# Notebook: a two-helix grip on a mixed polar and greasy surface

The target was a glutamate synthase domain-containing protein from Candidatus Roizmanbacteria, possibly one domain of a longer chain. The binder was a small helical protein. The site poses a mixed chemical problem: aromatic and greasy side chains sit close to threonines, asparagines and a positively charged arginine. A binder has to bury the first group without leaving the second poorly matched.

Target sequence: MAPQYNPYKAKNSEEKALAEAFAKVQTTQESLNLLRDLLTPKELEEFGRRFEIAKLLETTDMSYEAIAKKMKTSTTTVTRVALWLNNGSGGYKKVLDRLEKV

Starting binder sequence: SESLFLKVLKRAAGLPELVKAYAKLGASEEIMAEVRVKILDIVQEHPDEDISEETYKDIMAKFDELEKFMKDLYKAAQ

Backbone model:
């Protein structure tokens, strides 16, 4: 059997197990509980900021400067999120598509 | 003024267009996807946006190596 190539693979068994755990989460509260157990409050705040930036970039015409002001961060941070939104694994876009259908 | 890390991000954003161009010329989609992941991994190795000139030069050298790698793959596919 030829090996299947997947460019977005877990680097080790721990990352794979974490990804599988998130795939088993079923509710917003379960997801929040796991995030709060894994992340410091500062980390959770920053990841939440990144997700909101991705949402604004995908769903509005706002400039990077306007987004940076709204999110109380730098245009560098907004540019970083845009890099992943446009060139990453598709994770942001897939989730944002699902949320927009609600 | 433009920070060093913002220069890194702009370079990183430009490389995917080059990857796409080489893929259209016959380079394997799997290899080009791997190169794209590598570009993003290089950026992600630096969670702090305040980098030194030395770190900036190291990052840019890694991007130069990836660009050379893509160029060499294109030549091999000719």
């Amino acid at each position: 059997m030829a090996p299947q190539y997947n460019p977005y693979k877990a680097k080790n068994s721990e990352e794979k197990a974490l990804a599988e755990a998130f795939a088993k989460v079923q509710t917003t509260q379960e997801s929040l509980n796991l995030l709060r157990d894994l992340l410091t409050p500062k980390e959770l705040e920053e990841f939440g900021r990144r997700f909101e930036i991705a949402k604004l970039l995908e769903t509005t015409d706002m400039s990077y400067e306007a987004i940076a002001k709204k999110m109380k961060t730098s245009t560098t941070t907004v540019t970083r999120v845009a890099l992943w939104l446009n060139n990453g694994s598709g994770g942001y876009k897939k989730v944002l598509d699902r949320l927009e259908k609600v | 003024s433009e920070s060093l890390f913002l220069k890194v991000l702009k370079r990183a954003a430009g490389l995917p267009e080059l990857v796409k161009a080489y893929a259209k010329l016959g380079a394997s989609e799997e290899i080009m996807a791997e190169v794209r992941v590598k570009i993003l991994d290089i950026v992600q190795e630096h969670p702090d946006e305040d980098i030194s000139e030395e770190t900036y030069k190291d990052i840019m050298a890694k991007f130069d190596e990836l660009e050379k790698f893509m160029k060499d793959l294109y030549k091999a596919a000719q």

All the structures were modelled, and every verdict on binding came from a computed prediction, not a measurement.

In the starting model, binder helix 1 ran along target residues Thr76, Thr79, Arg80, Leu83 and Asn87. Binder helix 2 reached the target's Tyr5, Pro7 and Tyr8 near one end, and Leu83 and Trp84 near the other. A binder loop after helix 2 met Thr76, Thr77 and Arg80. Each variant below was built on the reference, meaning the best design up to that point.

## The threonine-arginine face and the Tyr5 arm

The binder was altered by Leu9Gln/Ala13Ser/His46Arg. Its grip on the target was predicted to be much loosened. In the reference, Leu9 lay against target Thr76, Thr79 and Arg80, Ala13 only grazed Leu83, and the backbone of His46 hydrogen-bonded to Arg80. The model could not place the altered interface reliably, so the new contacts are unknown. Swapping greasy Leu9 for polar glutamine probably weakened the helix 1 contact, though the three mutations were not separated. The reference stayed as it was.

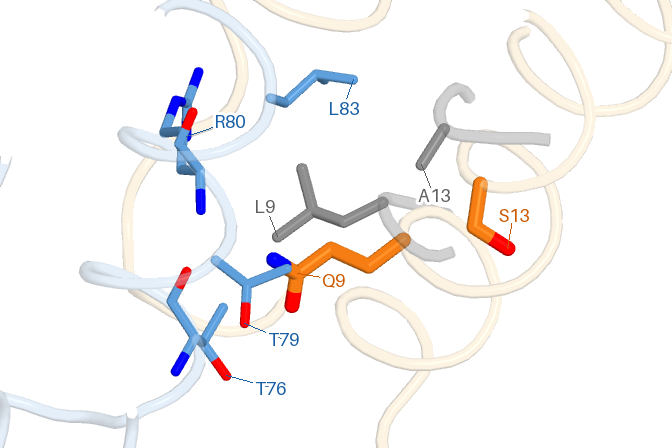
Leu9Gln and Ala13Ser, laid onto the earlier design's pose, with target Thr76, Thr79, Arg80 and Leu83; old side chains are gray, new ones orange and target residues blue. Each close-up shows one of several predicted models, with close polar atoms joined by dashes; the text follows the consensus of the predictions, so the two can differ.

For binding to the target, Ala33Ile/Glu34Leu/Val43Ser was predicted to be harmful. Ala33 had rested on target Pro7, while Glu34 both touched Tyr5 and hydrogen-bonded to it. Val43 had touched Leu83, and its backbone had hydrogen-bonded to Arg80. No trustworthy arrangement emerged for the replacements. A leucine side chain cannot hydrogen-bond, so the link from position 34 to Tyr5 was probably lost; how much the other two mutations mattered is unresolved. The reference was again retained.

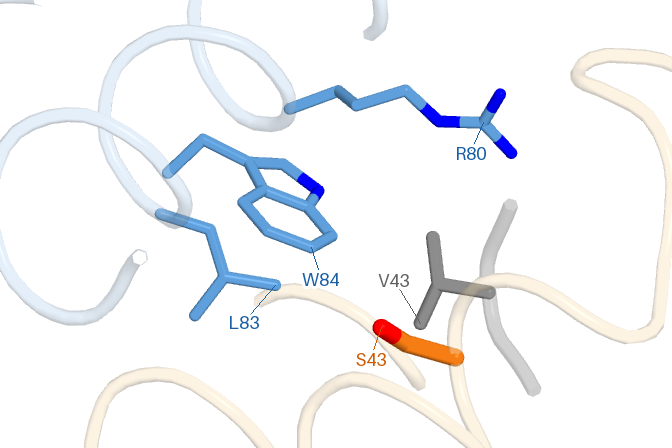
Val43Ser beside target Arg80, Leu83 and Trp84.

Benchmarked against the reference, the Glu30Lys/Glu34Asp variant was predicted to rank higher for binding. Both positions face target Tyr5. Lys30 kept the contact that Glu30 had made, and the shorter Asp34 kept both the contact and the hydrogen bond. The listed contacts were therefore unchanged and do not explain the gain. What they do show is that position 34 could lose length while keeping its acid and its partner. Lys30 and Asp34 were carried forward into the new reference.

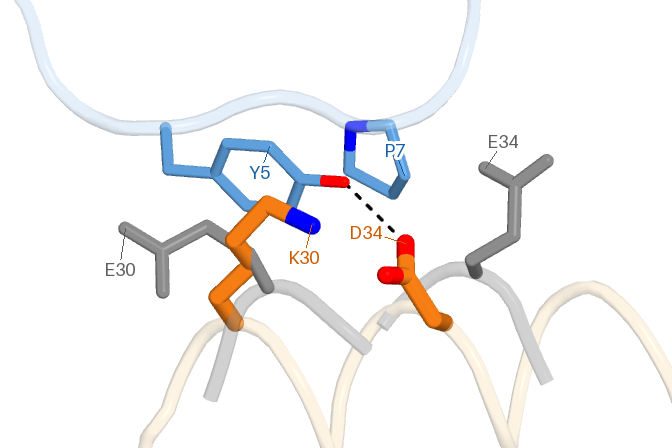
Glu34Asp and Glu30Lys beside target Tyr5 and Pro7.

## The Leu83-Trp84 patch and the Asn87 corner

Against the reference, the Phe5Met/Leu40Met/Glu49Asp variant was predicted to lose heavily on affinity. Phe5 had lain against target Arg80, Leu40 against Leu83 and Trp84, and Glu49 against Thr76. The variant's contacts could not be read with any confidence. Methionine is itself nonpolar and aspartate keeps glutamate's charge, so a simple loss of greasiness or charge does not account for the result. Three contacting residues changed at once, and none can be singled out. The reference did not change.

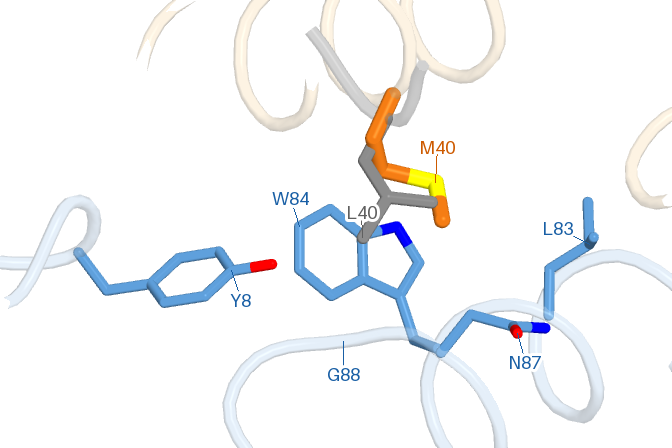
Leu40Met with target Tyr8, Leu83, Trp84, Asn87 and Gly88.

After Pro16Ala/Ser28Asp/Pro47Gln, the binder was predicted to bind tighter. Ala16 kept Pro16's contact with target Asn87. Position 28 had no steady partner before or after, and position 47 only brushed Arg80 in both models. The visible change came from residues that had not been mutated: Lys20 gained a hydrogen bond to Asn87, and the Arg36 side chain gained one to the Asn87 backbone. These added polar links may underlie the improvement, but the responsible mutation was not isolated. All three mutations joined the reference.

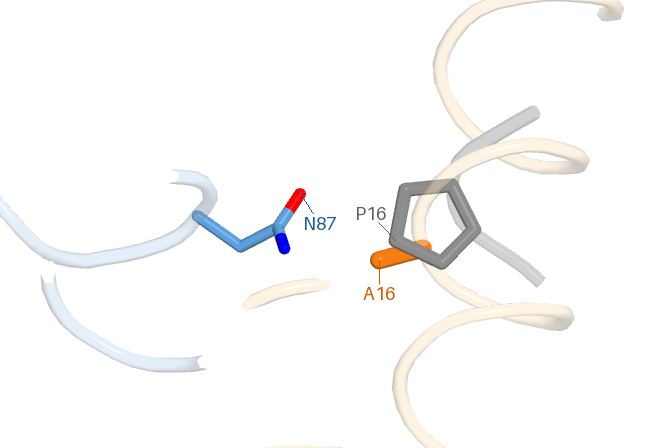
Pro16Ala beside target Asn87.

The binder was changed by Asp34Phe/Leu40Thr/Val43Tyr. What followed for binding was a large predicted impairment. Asp34 had touched and hydrogen-bonded to target Tyr5, Leu40 had covered part of Leu83 and Trp84, and Val43 had met Leu83 while its backbone hydrogen-bonded to Arg80. The new side chains had no dependable placement. Phenylalanine cannot replace aspartate's side-chain hydrogen bond, which probably contributed, as the earlier leucine at position 34 would also suggest. The shares of Thr40 and Tyr43 remain unknown. None of the three was kept.

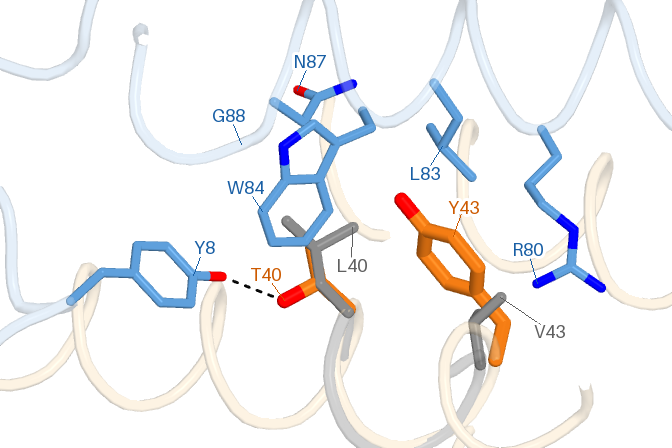
Leu40Thr and Val43Tyr with target Tyr8, Arg80, Leu83, Trp84, Asn87 and Gly88.

## The helix 2 flank and its neighbours

The binder was altered by Ala33Glu/Arg36Asn/Glu49Asp. Its grip on the target was predicted to be tightened. Glu33 still touched target Tyr5 but no longer Pro7. Asn36 kept a side-chain hydrogen bond to the Asn87 backbone, while Arg36's links to Tyr8 and the Gly88 backbone disappeared. Asp49 stayed against Thr76, but the salt bridge that Glu49 had made with Arg80 was not seen. On paper the interface had shed contacts, so the contacts do not explain the gain. All three mutations were carried forward.

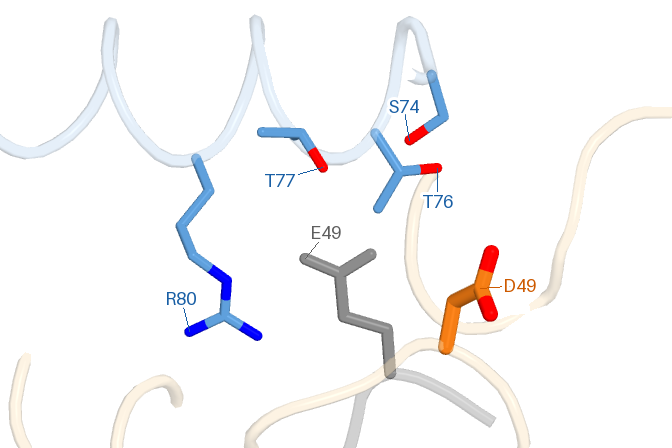
Glu49Asp with target Ser74, Thr76, Thr77 and Arg80.

For binding to the target, Ala12Leu/Lys20Asn/Lys30Ala was predicted to be very harmful. Ala12 had rested on target Leu83, Lys20 had hydrogen-bonded to the Asn86 backbone, and Lys30 had touched Tyr5. The model left the replacements' positions uncertain. The larger Leu12 may have crowded the close contact with Leu83, but this is only an inference, since Lys20 and Lys30 were shortened in the same variant. The reference kept Ala12, Lys20 and Lys30.

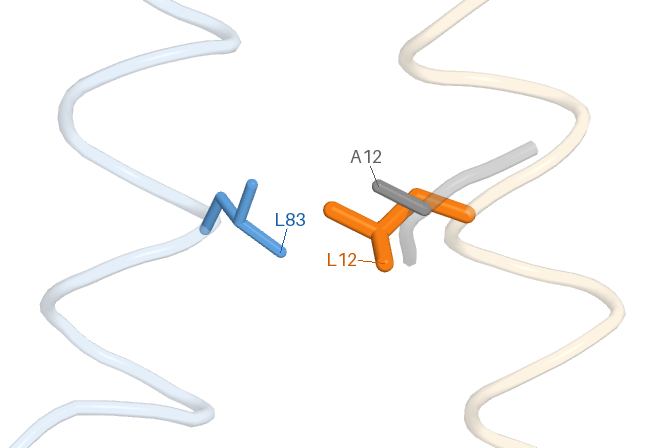
Ala12Leu, laid onto the earlier design's pose, beside target Leu83.

Benchmarked against the reference, the Ala16Arg/Glu33Arg/Gln44Asn variant was predicted to rank far lower for binding. Ala16 had sat against target Asn87 and Glu33 against Tyr5, while Gln44 had touched Trp84 and hydrogen-bonded to Arg80. The new contacts could not be assigned. Arginine is far larger than alanine, so Arg16 may not have fitted beside Asn87. Reversing the charge at position 33 and shortening position 44 could also have mattered, and the variant does not separate them. It was set aside.

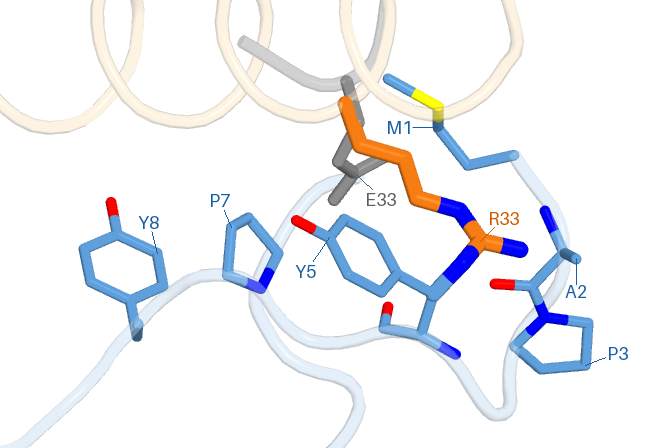
Glu33Arg near target Met1, Ala2, Pro3, Tyr5, Pro7 and Tyr8.

## Position 44 and the greasy seam

Against the reference, the Gln44Phe variant was predicted to lose on affinity. This was a single mutation, so the result belongs to position 44. Phe44 kept the contact with target Trp84 but lost Gln44's hydrogen bond to Arg80, and binder Ala12 no longer touched Leu83. A phenylalanine side chain cannot hydrogen-bond, so its added greasy surface probably did not repay the lost polar link. Gln44 remained in the reference.

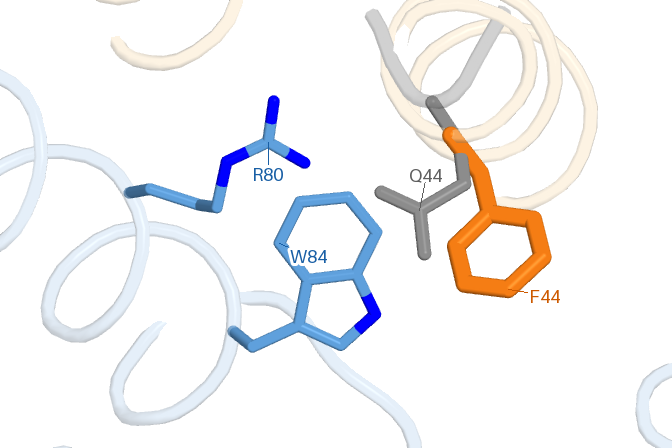
Gln44Phe between target Arg80 and Trp84.

After Leu9Ser/Glu17Thr/Asn36Thr, the binder was predicted to bind far more loosely. Leu9 had covered parts of target Thr76, Thr79 and Arg80. Glu17 had made only marginal contact with Asn87, and the Asn36 side chain had hydrogen-bonded to the Asn87 backbone. No replacement contacts could be trusted. Serine is smaller and more polar than leucine, which probably cost helix 1 greasy contact, in keeping with the earlier glutamine variant. Both results came from combined mutations, however. Leu9, Glu17 and Asn36 all stayed.

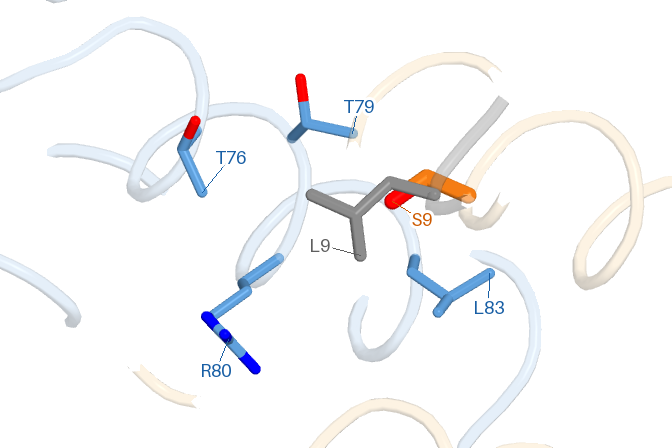
Leu9Ser with target Thr76, Thr79, Arg80 and Leu83.

The binder was changed by Leu6Ala/Glu17Lys/Leu40Met. What followed for binding was a large predicted impairment. Leu6 had rested on target Thr79, whereas Ala6 had only a faint contact with Thr76. Lys17 lost Glu17's already marginal touch on Asn87. Met40 held on to Leu83 and Trp84 and even reached Asn87, but binder Val43 lost its contact with Trp84. The small Ala6 side chain probably left less surface against the threonines, though its share of the loss was not isolated. The reference was unchanged.

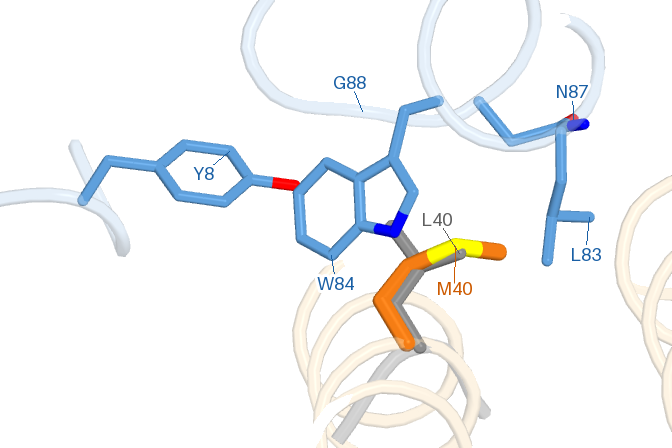
Leu40Met with target Tyr8, Leu83, Trp84, Asn87 and Gly88.

The binder was altered by Lys30Glu/Ile39Leu/Leu40Phe. Its grip on the target was predicted to be much loosened. Glu30 still touched target Tyr5, and its backbone gained a hydrogen bond to that residue. Position 39 had no steady partner in either model. Phe40 kept Leu83 and Trp84 and added Asn87 and Gly88, while Glu17 gained a hydrogen bond to Asn87. Against this, Ala12 and Val43 lost Leu83, and Glu33 lost Tyr5. The bulkier Phe40 may have displaced its neighbours, but the mutations were not separated. None entered the reference.

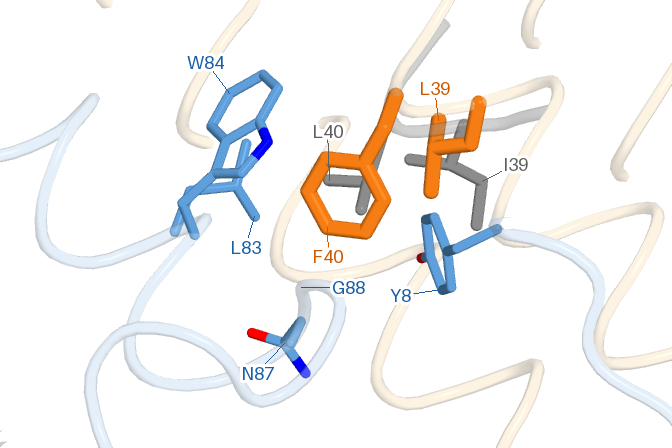
Leu40Phe and Ile39Leu with target Tyr8, Leu83, Trp84, Asn87 and Gly88.

## The end of helix 2 and the helix 1 edge

For binding to the target, Val43Pro was predicted to be beneficial. It was a single mutation near the end of helix 2. Val43 had rested on target Leu83 and Trp84, whereas Pro43 only skimmed Arg80 and Leu83. Nearby, Leu40 gained contact with Asn87. The direct contacts at position 43 became weaker, so they do not explain the improvement, and the extra Leu40 contact is at most a partial clue. Proline often disturbs helices, which makes this prediction worth treating with care. Pro43 became part of the reference.

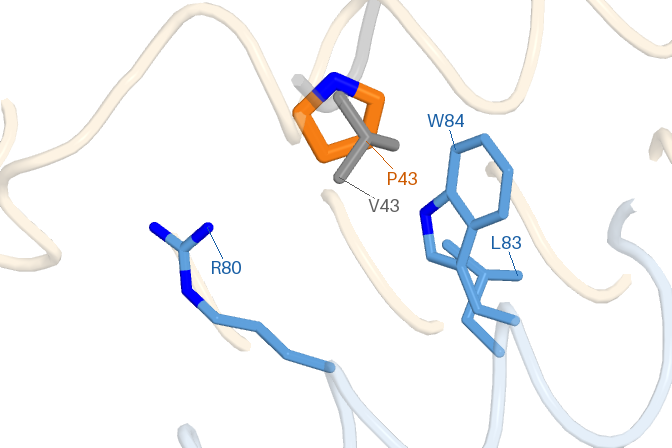
Val43Pro with target Arg80, Leu83 and Trp84.

Benchmarked against the reference, the Ala16Glu variant was predicted to rank far lower for binding. The single mutation kept contact with target Asn87, and Asn36 gained a hydrogen bond to Tyr8. But Lys20 lost its hydrogen bond to Asn87, and Asp34 lost its contact with Tyr5. Glutamate is larger than alanine and charged, and its bulk may have disturbed this close contact, as could also be true of arginine at the same position. Ala16 was retained.

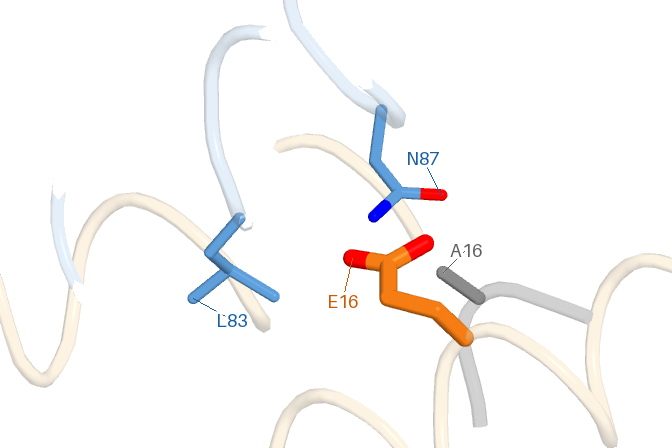
Ala16Glu beside target Leu83 and Asn87.

Against the reference, the Lys7Arg/Leu73Val variant was predicted to tie on affinity. Lys7 in helix 1 and Leu73 in helix 3 had no steady contact with the target, and neither did their replacements. Both swaps were also conservative: one kept a positive charge, the other a greasy side chain. With little changed at the interface, a neutral result is unsurprising. The reference kept its original residues.

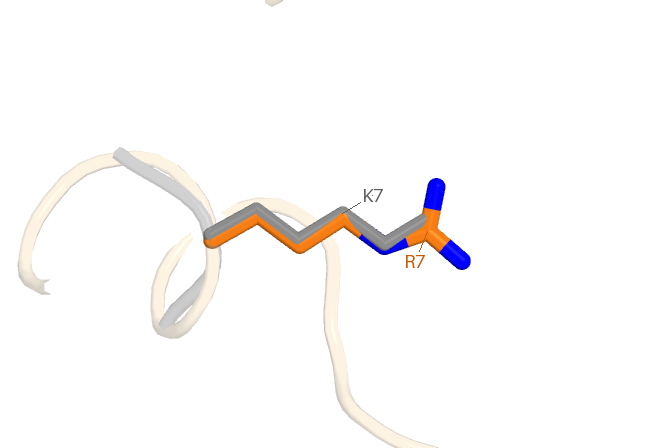
Lys7Arg, with no target residue close enough to be drawn.

After Ser3Glu, the binder was predicted to bind more loosely. Ser3 had made slight contact with target Thr76, and Glu3 had no steady contact at all. The neighbouring binder residue Glu2 moved into play, touching Thr76 and hydrogen-bonding to both Ser74 and Thr76. The model thus gained polar links while its predicted binding fell, and the contacts do not explain why. Ser3 was kept.

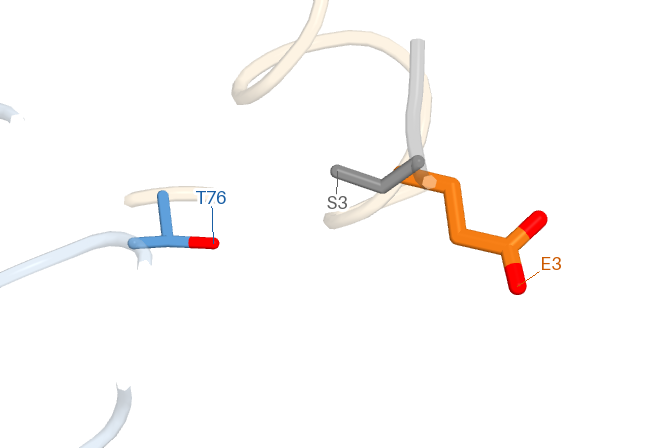
Ser3Glu beside target Thr76.

The binder was changed by Phe5Trp/Asp48Arg. What followed for binding was a large predicted impairment. Trp5 still touched target Thr76 but lost Phe5's contact with Arg80. Position 48 made only marginal contact with Arg80 before and after. Elsewhere, Lys20 lost its hydrogen bond to Asn87, and the His46 backbone lost its own to Arg80. Placing positive Arg48 near the target's positive Arg80 may have added repulsion, but the effect of the larger Trp5 cannot be separated from it. The reference stood, and with it the overall best design.

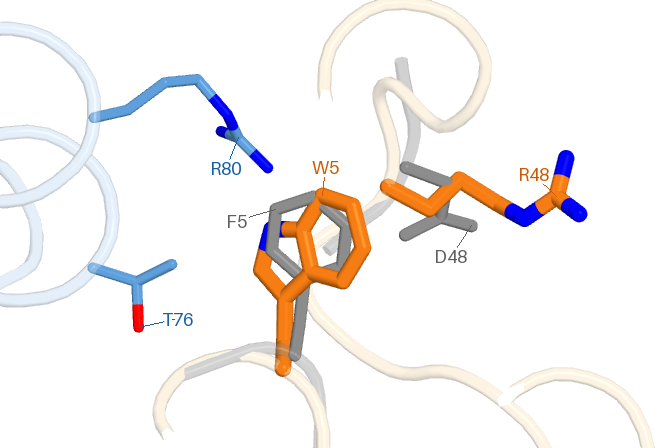
Phe5Trp and Asp48Arg with target Thr76 and Arg80.

That design carried Pro16Ala, Ser28Asp, Glu30Lys, Ala33Glu, Glu34Asp, Arg36Asn, Val43Pro, Pro47Gln and Glu49Asp relative to the start. It was predicted to bind far more tightly than the starting binder.

Final binder sequence: SESLFLKVLKRAAGLAELVKAYAKLGADEKIMEDVNVKILDIPQEHQDDDISEETYKDIMAKFDELEKFMKDLYKAAQ

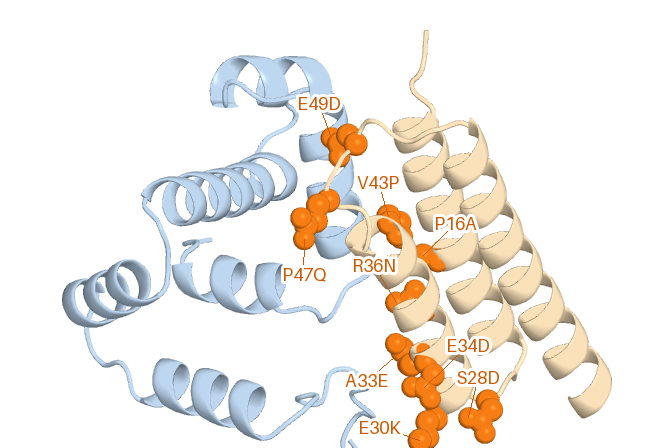
The whole final complex, with the target pale blue, the binder pale orange and the side chains that differ from the start shown as orange spheres.

## What this target wants from a binder

The predictions favor a greasy helix 1 face. Phe5, Leu6 and Leu9 cover target Thr76, Thr79 and Arg80, and every replacement tried there came in a variant that fell far behind. Those variants carried other mutations too, so the individual costs remain uncertain. Beside Leu83 and Asn87, small residues are favored at positions 12 and 16. The evidence is firmest at 16, where glutamate alone was predicted to be very harmful.

Around Tyr5, the favored pattern is Lys30, Glu33 and Asp34. An acid at 34 keeps a hydrogen bond that leucine and phenylalanine side chains cannot make. Lys30 and Glu33 arrived in favorable combinations, so their separate value is less certain. Lys20 and Asn36 offer polar links to Asn87 and are worth preserving.

At the Leu83-Trp84 patch, Leu40 is the safest choice: methionine, threonine and phenylalanine all appeared in far weaker combinations, even when contacts were kept or added. Gln44 is favored over phenylalanine by a direct test. Pro43 is also favored by a direct test, though for reasons the contacts do not reveal.

Near Arg80, the final model pairs Asp49 in a salt bridge and uses the His46 backbone for a hydrogen bond. An acid at 49 suits that positive charge, while added positive charge nearby is best approached cautiously. The broader lesson is to avoid bulk at the tight helix 1 contacts and polar swaps in its greasy face, and not to assume that more contacts mean better predicted binding.